The target is a peptidase from a Thermoplasmatales archaeon.

Target sequence: MVNKPYMKIFYSGEKIYADLSLSAIREEYGNFIDCKVEGKIDLNHDEYNPERKQYNASKLLSNMCKICGDSLFLLVIHEDIYCDTMNFVFGCAIPKRGAVLSTYRLDSAELIIKEVVHEVGHVMGLNHCNNECVMKFSNSIYEAMVKPSKLCPICRRTLLKVYGYV

Starting binder, a minibinder: MTTKEKAKELLSLLEKADKKVNKAKGSKKEKDVISLESVEKTMEEYLKNYSREEQAEIPKAVIDELVENGKGKSKIAIMVEAYKRLGLIE

Here is the predicted structure of the unmutated complex.
């Protein structure tokens, strides 16, 4: 059986945000992946940039790749993060490996759902989308608030093709 | 009573409140607002008689029960939001 990959969900802050993330992933991607909250992990000081007062998302992702081996992962934290040259990001993903999501700037459960579905979409192989779609690029609260929480039909069809259901 | 038993008791009260919201007329968004206010009120009334440690743990056990029972993300999101509004998580 090919073929549901397994996603391990870890958290460093409140377990509740991992539980919310789990429920969102199961609803949107449950046909494509299995997932479970695996536990809490401590973040390393080497991943923290004290001048920015933020964690480096690339370093967090690198460490999670080592921890999770062949399993997909989601790390849910309540610390601010940055990626590359950006002032901050809500999340960051490596396709076919995993993602990190920061709840630091996401001040409602609805925003957390949207960003979980977005980042896991990248893990599953989706690119940004210009339709009314959770895969629309957003890097502000306003942008995240106005987009839907679900994949558009085109993005969903892409996953069905990639994972061999059509 | 164990934390799990307290969580089931709170969940029962929340389900009774949810039935009233489901009978109300309105859009999904309007019902979600009413449901959030109802959950927040019910959770606050139930938890006020418990210690700070229990106030942190009982809602977590409710959410664990909802996840194990396969409840949808909207119900879990409302629970998380109410818990945040009560200041019991950051």
């Amino acid at each position: 059986m090919v073929n549901k990959p397994y996603m391990k969900i870890f958290y460093s802050g409140e377990k509740i945000y991992a539980d919310l993330s789990l429920s969102a992933i199961r609803e949107e991607y449950g046909n494509f992946i299995d997932c479970k909250v695996e536990g809490k992990i401590d973040l390393n000081h080497d991943e923290y940039n004290p001048e920015r007062k933020q964690y480096n998302a690339s370093k967090l992702l690198s460490n999670m790749c080592k921890i999770c081996g062949d399993s997909l992962f989601l790390l849910v934290i309540h610390e601010d993060i940055y990626c590359d040259t950006m002032n901050f990001v809500f999340g960051c993903a490596i396709p076919k490996r995993g993602a990190v999501l920061s709840t630091y700037r996401l001040d409602s459960a609805e925003l957390i759902i949207k960003e979980v579905v977005h980042e896991v979409g990248h893990v599953m192989g989706l690119n940004h989308c210009n339709n009314e779609c959770v895969m629309k690029f957003s890097n502000s609260i306003y942008e995240a608030m106005v987009k839907p929480s679900k994949l558009c039909p085109i993005c969903r069809r892409t996953l069905l093709k990639v994972y061999g259901y059509v | 009573m164990t934390t799990k038993e307290k969580a089931k008791e709170l969940l029962s009260l929340l389900e009774k409140a949810d039935k009233k919201v489901n009978k109300a007329k309105g859009s999904k968004k309007e019902k979600d607002v009413i449901s959030l206010e109802s959950v927040e009120k019910t959770m606050e009334e139930y938890l006020k008689n418990y210690s700070r440690e229990e106030q942190a743990e009982i809602p977590k056990a409710v959410i664990d029960e909802l996840v194990e029972n396969g409840k949808g993300k909207s119900k879990i999101a409302i629970m998380v939001e109410a818990y945040k509004r009560l200041g019991l998580i950051e």

All structures and outcomes here are computed predictions, untested by experiment.

## Variant 1: positions 76, 80 and 81

Putting threonine in place of the binder's Ile76, isoleucine in place of Val80 and arginine in place of Glu81 is a large predicted loss for binding. The starting design remains the reference, the best design so far.

In the reference, these fourth-helix residues meet the target: Ile76 lies against its Leu20, Val80 against its Ile16, Tyr17 and Ala109, and Glu81 hydrogen-bonds to its Ala109 backbone. The variant has no reliable bound structure, so the cause is uncertain.

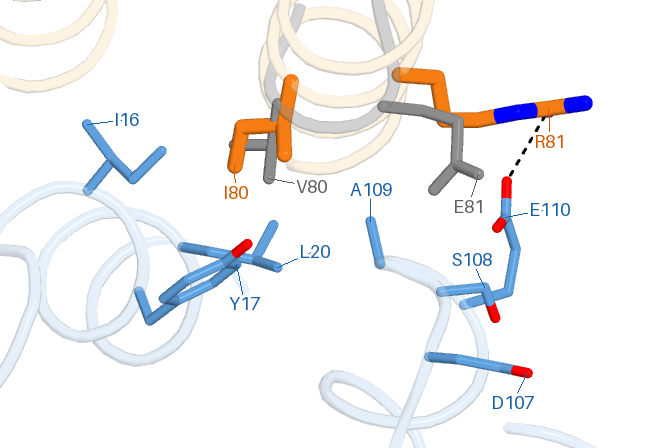
Ile80 and Arg81 near target Ile16, Tyr17 and Ala109, with old side chains gray, new ones orange and target residues blue. Dashes in these pictures mark polar contacts in a single prediction; the text goes by what most predictions agree on, which may be fewer bonds.

## Variant 2: positions 77 and 90

With tyrosine in place of Ala77 and aspartate in place of Glu90, affinity is estimated to be far below the reference's.

Ala77 only grazes the target's Leu20, Ala109 and Ile113, and the terminal Glu90 its Tyr17 and His78. No dependable complex emerges; perhaps the gap beside Ala77 cannot hold a ring.

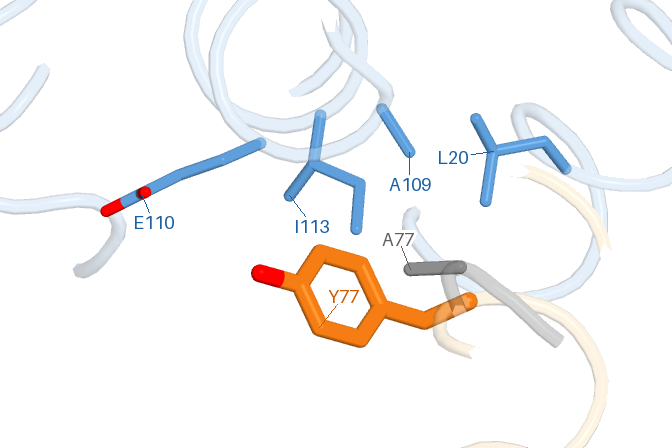
Tyrosine in place of Ala77, near target Leu20, Ala109 and Ile113.

## Variant 3: positions 64, 77 and 80

In this model, glutamate in place of Asp64, glycine in place of Ala77 and alanine in place of Val80 appear to leave the binder much worse at binding.

Asp64, on the third helix, forms a salt bridge with the target's Lys15. The variant's placement is uncertain, but trimming positions 77 and 80 removes nonpolar surface, and glycine tends to destabilize helices.

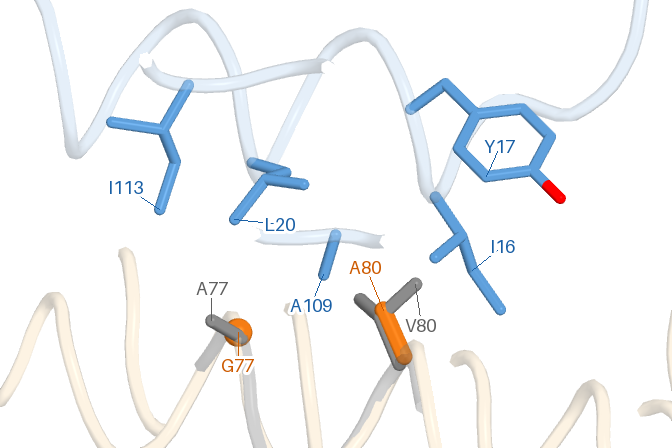
Ala80 and Gly77 overlaid on the reference pose, near target Ile16, Leu20 and Ala109.

## Variant 4: positions 60, 64 and 81

Given methionine in place of Lys60, asparagine in place of Asp64 and threonine in place of Glu81, the binder is predicted to hold on far more loosely than the reference.

Three charges disappear, including those that pair with the target's Glu14 and Lys15. Without a trustworthy pose, their effects cannot be separated.

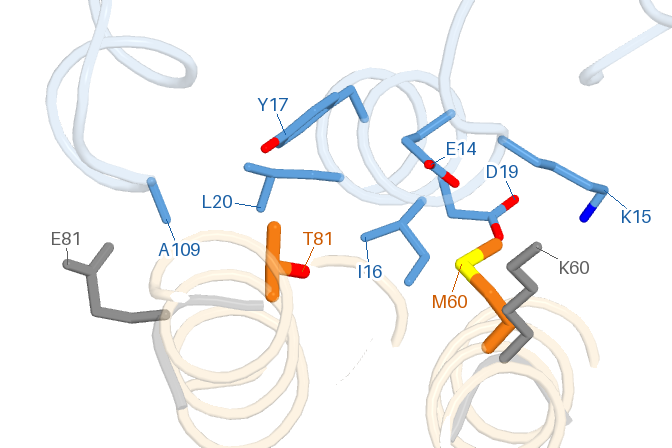
Thr81 and Met60 overlaid on the reference pose, near target Glu14, Ile16 and Ala109.

## Variant 5: positions 59 and 73

With alanine in place of Pro59 and leucine in place of Lys73, predicted binding is much stronger. This variant becomes the reference.

Leu73, on the fourth helix, gives up lysine's salt bridge to the target's Glu27 but still nestles against that residue and the target's Ser23, Ala24 and Ile113. This partly nonpolar patch plausibly prefers an uncharged side chain. Position 59 makes no lasting target contact, though replacing proline may steady the third helix. The gain comes despite Lys60 losing its salt bridge.

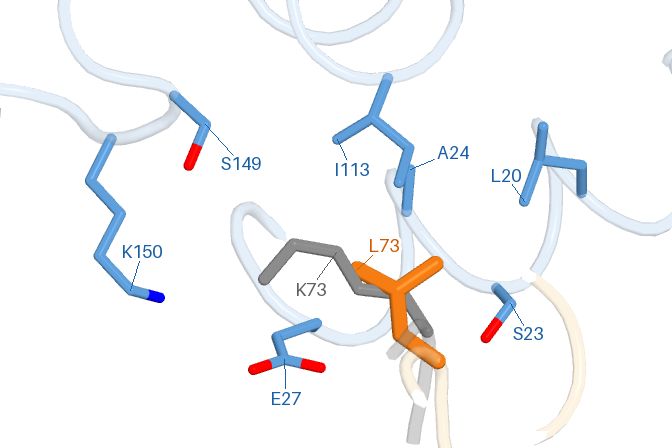
Leucine in place of Lys73, near target Ser23, Ala24, Glu27 and Ile113.

## Variant 6: positions 64 and 76

Glutamate in place of Asp64, with histidine in place of Ile76, is a large predicted loss for binding.

No convincing complex is found. Histidine, like threonine earlier, is more polar than isoleucine and may be a poor partner for the target's Leu20.

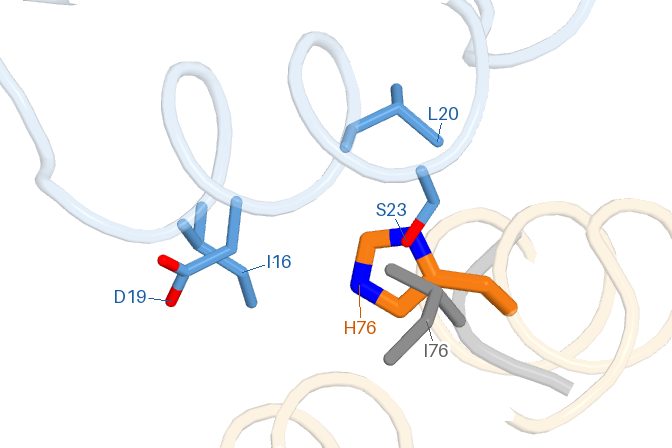
Histidine in place of Ile76, near target Asp19, Leu20 and Ser23.

## Variant 7: positions 72, 81 and 90

With serine in place of Gly72, leucine in place of Glu81 and glutamine in place of Glu90, estimated affinity is far lower than the reference's.

Ser72, in a loop, makes no steady contact, and Gln90 keeps a backbone hydrogen bond to the target's Tyr17. Leu81 loses both the packing and the hydrogen bond to the target's Ala109, making it the likeliest cause: its side chain cannot accept hydrogen bonds.

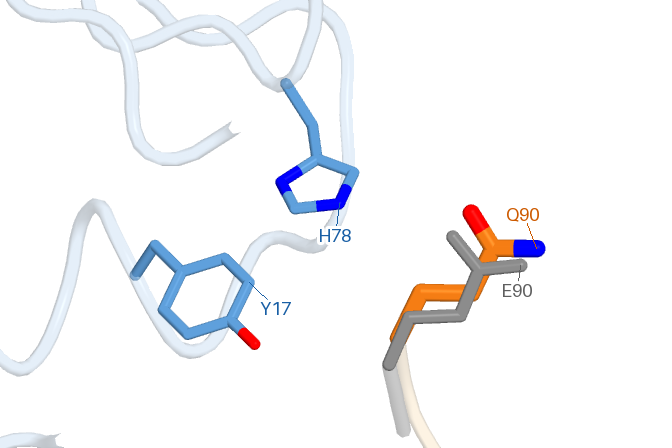
Glutamine in place of Glu90, near target Tyr17 and His78.

## Variant 8: positions 77 and 84

In this model, tryptophan in place of Ala77 and phenylalanine in place of Lys84 appear to leave binding much poorer.

Both original residues touch the target only lightly, Lys84 at its Tyr17 and Asp107. The rings yield no reliable pose, suggesting that light contact need not mean spare room.

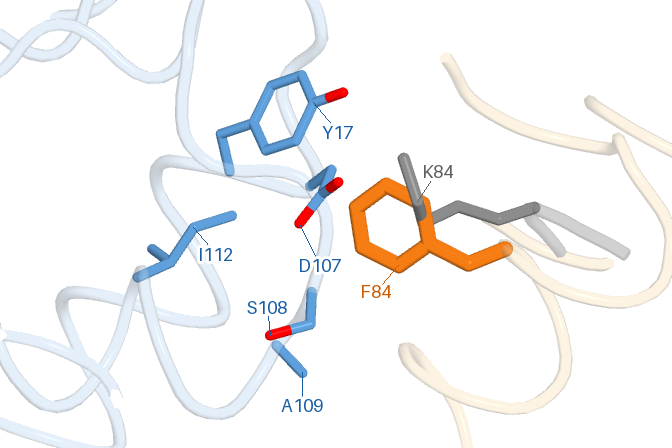
Phenylalanine in place of Lys84, near target Tyr17 and Asp107.

## Variant 9: positions 71 and 77

With arginine in place of Lys71 and glycine in place of Ala77, the binder is expected to grip far more loosely than the reference.

Lys71, in a loop, just brushes the target's Ser23, and arginine preserves its charge. The pose is unresolved, but suspicion falls on Gly77, which may loosen the helix.

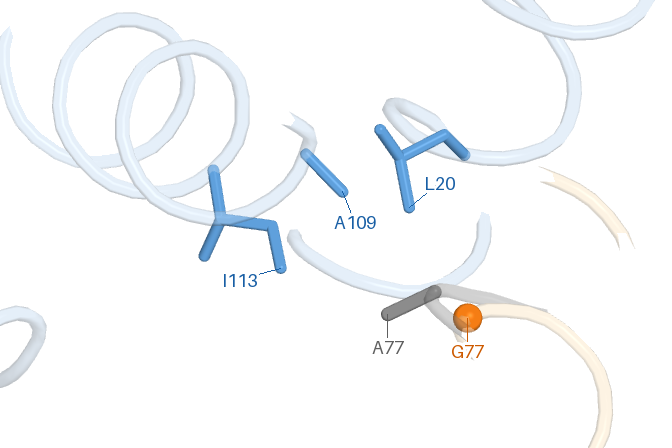
Gly77 overlaid on the reference pose, near target Leu20, Ala109 and Ile113.

## Variant 10: positions 73, 81 and 84

With lysine in place of Leu73, methionine in place of Glu81 and leucine in place of Lys84, modelled binding is much weaker than for the reference.

No credible pose remains. The starting design docks with Lys73, so that reversal is probably not the whole explanation; losing the polar groups at 81 and 84 may also matter.

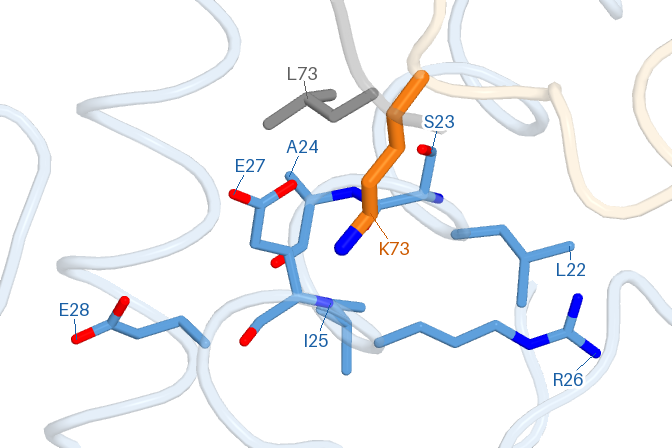
Lys73 overlaid on the reference pose, near target Ser23, Ala24 and Glu27.

## Variant 11: positions 63, 64 and 73

Phenylalanine in place of Ile63, glutamate in place of Asp64 and glutamine in place of Leu73 together make a large predicted loss.

Phe63 still rests on the target's Ile16 and Asp19, and Glu64 keeps the salt bridge. Gln73 hydrogen-bonds to the target's Ser23 but no longer packs against its Glu27. The binder's Ile76, Val80 and Glu81 each lose a contact, suggesting that the fourth helix sits less snugly.

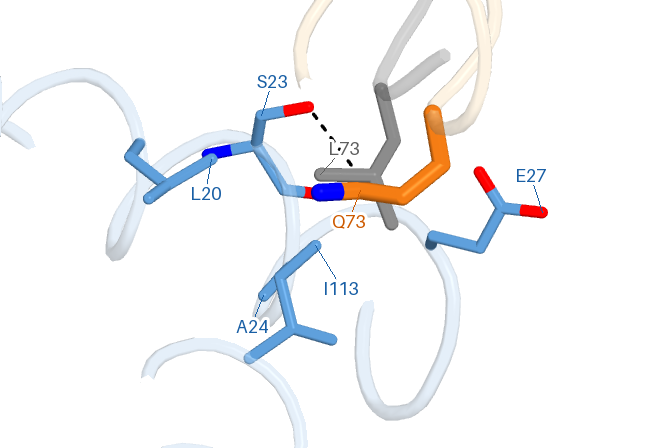
Glutamine in place of Leu73, near target Ser23, Ala24 and Ile113.

## Variant 12: positions 38, 56 and 60

With asparagine in place of Ser38, lysine in place of Ala56 and glutamate in place of Lys60, affinity is estimated to be higher. This variant becomes the reference.

Lys60 only skims the target's Lys15, whereas Glu60 settles against it, plausibly because repulsion becomes attraction. The binder's Lys84 also gains a hydrogen bond to the target's Tyr17. Positions 38 and 56 make no steady target contact, and their contribution is unknown.

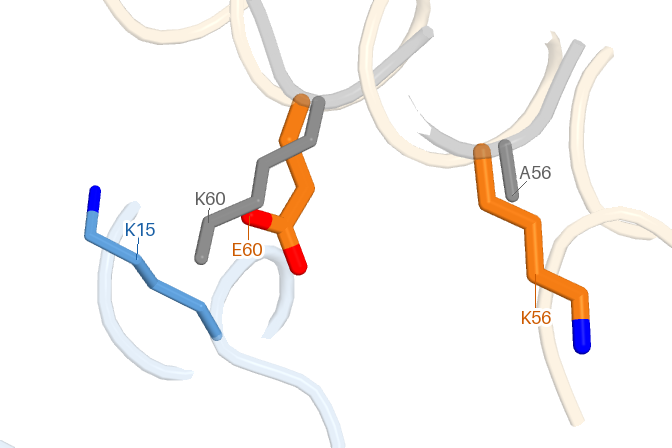
Glutamate in place of Lys60 and lysine in place of Ala56, shown with target Lys15.

## Variant 13: positions 60, 73 and 77

In this model, tyrosine in place of Glu60, phenylalanine in place of Leu73 and tryptophan in place of Ala77 appear to leave the binder far worse at binding.

Tyr60 hydrogen-bonds to the target's Glu14 and Trp77 reaches its Ile113, but Phe73 loses the whole patch that leucine covers. The bulky rings may prop this end of the helix away.

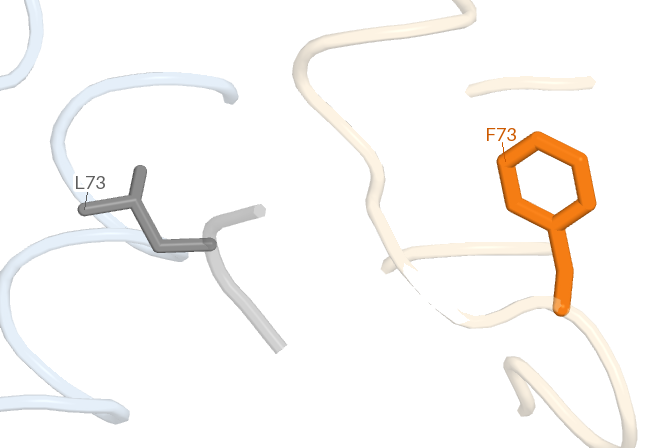
Phenylalanine in place of Leu73, with the reference overlaid on the new pose and no target residue close enough to draw.

## Variant 14: positions 24 and 84

With leucine in place of both the binder's Ala24 and its Lys84, the predicted hold is far looser than the reference's.

The variant cannot be placed reliably. Leucine cannot reproduce Lys84's hydrogen bond to the target's Tyr17 or offer a positive charge beside its Asp107. Position 24, on the first helix, lies outside the interface but could affect folding.

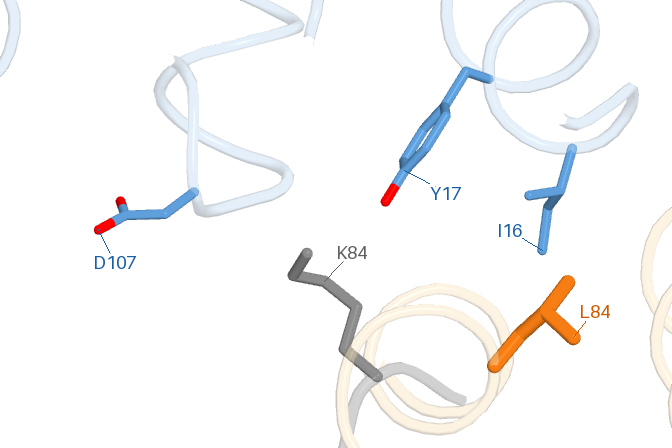
Leu84 overlaid on the reference pose, near target Tyr17 and Asp107.

## Variant 15: positions 64, 80 and 84

With glutamate in place of Asp64, threonine in place of Val80 and alanine in place of Lys84, predicted binding is weaker than for the reference.

Glu64 retains the salt bridge. Thr80 exchanges contact with the target's Leu20 for its Ile16 and Tyr17, bringing a hydroxyl into largely nonpolar surroundings, while Ala84 loses both of lysine's contacts. Either could explain the decline.

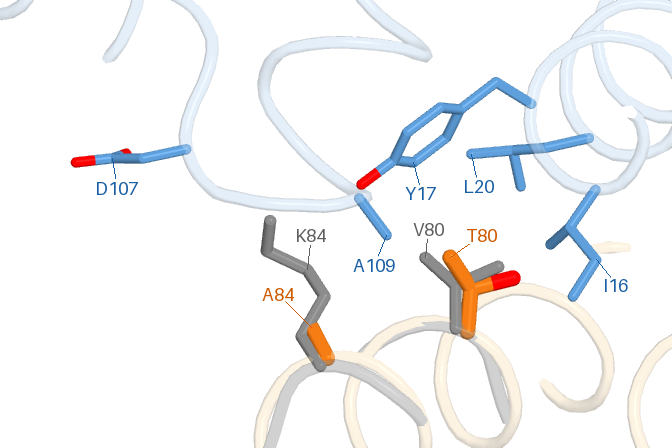
Thr80 and Ala84 near target Ile16, Tyr17, Asp107 and Ala109.

## Variant 16: positions 63 and 73

Leucine in place of Ile63, with histidine in place of Leu73, is a large predicted loss for binding.

Both keep their packing partners, and His73 adds hydrogen bonds to the target's Glu27. However, the binder's Lys84 and Ile89 lose contact with the target's Tyr17. The contacts do not readily explain so large a drop.

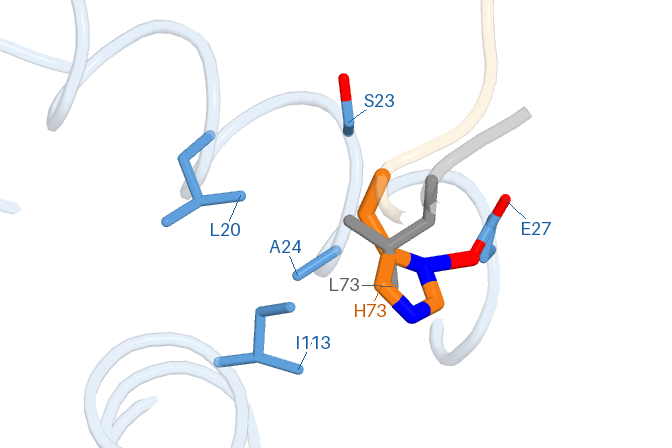
Histidine in place of Leu73, near target Ser23, Glu27 and Ile113.

## Variant 17: positions 67, 80 and 81

With alanine in place of Val67, glycine in place of Val80 and leucine in place of Glu81, estimated affinity falls far below the reference's.

No dependable pose appears. The changes probably thin the packing on the target's Asp19, Leu20 and Ala109, besides removing the group that bonds to its Ala109 backbone.

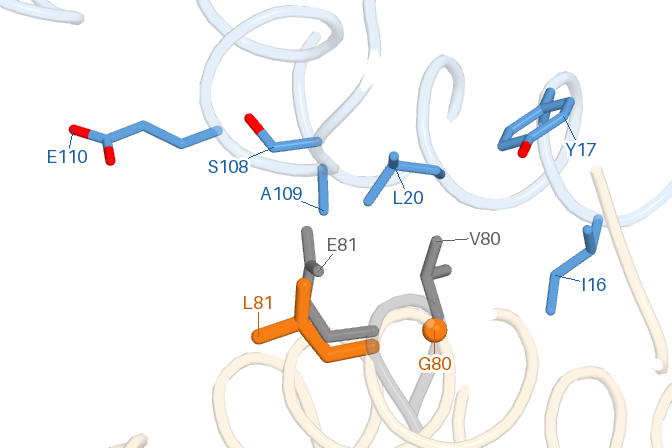
Gly80 and Leu81 overlaid on the reference pose, near target Leu20, Ser108 and Ala109.

## Variant 18: positions 64, 65 and 90

In this model, glutamate in place of Asp64, tyrosine in place of Glu65 and glutamine in place of Glu90 appear to leave the binder better at binding. This variant becomes the reference.

Gln90 adds a hydrogen bond to the target's His78. Glu64 withdraws from the salt bridge, but also from the repelling charge of the target's Asp19; Tyr65 makes no steady contact. Elsewhere, the binder's Lys56 pairs with the target's Glu14, and Val67 reaches the target's Leu22. Glu64 and Gln90 also appear in weaker variants, so neither guarantees a gain.

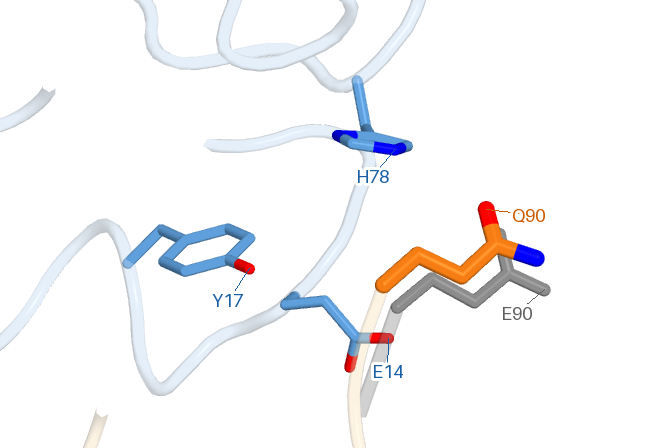
Glutamine in place of Glu90, near target Tyr17 and His78.

## What the target asks of a binder

Variant 18 is the best design, predicted to bind far better than the start. It carries the changes from variants 5, 12 and 18.

Final sequence: MTTKEKAKELLSLLEKADKKVNKAKGSKKEKDVISLENVEKTMEEYLKNYSREEQKEIAEAVIEYLVENGKGLSKIAIMVEAYKRLGLIQ

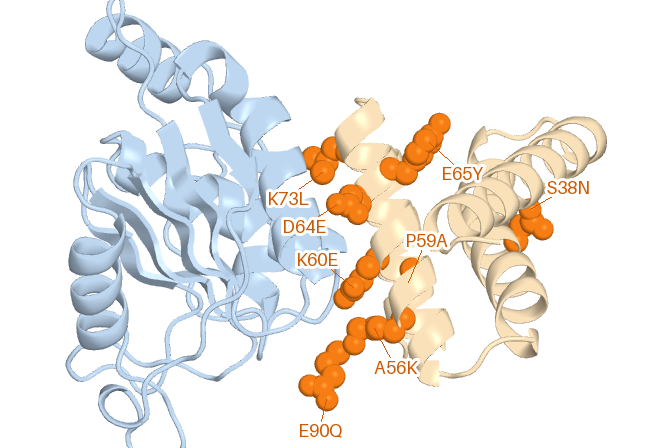
The final complex, with the target pale blue, the binder pale orange and changed side chains as orange spheres.

The predictions favor a core of medium-sized nonpolar side chains: the binder's Ile63, Val67, Ile76, Val80 and Ile89, joined by Tyr83, covering the target from Ile16 to Leu22. At binder position 73, beside the target's Ala24 and Ile113, they favor leucine over charged, polar or aromatic alternatives.

Around this core they favor matched polar partners: the binder's Glu81 for the target's Ala109 backbone, Lys84 for its Tyr17, Gln90 for its His78, Lys56 for its Glu14 and Glu60 beside its Lys15.

They disfavor rings or glycine at binder position 77, polar residues at 76, and replacing Val80, Glu81 or Lys84. Because every variant combines changes, these preferences are inferences rather than isolated effects.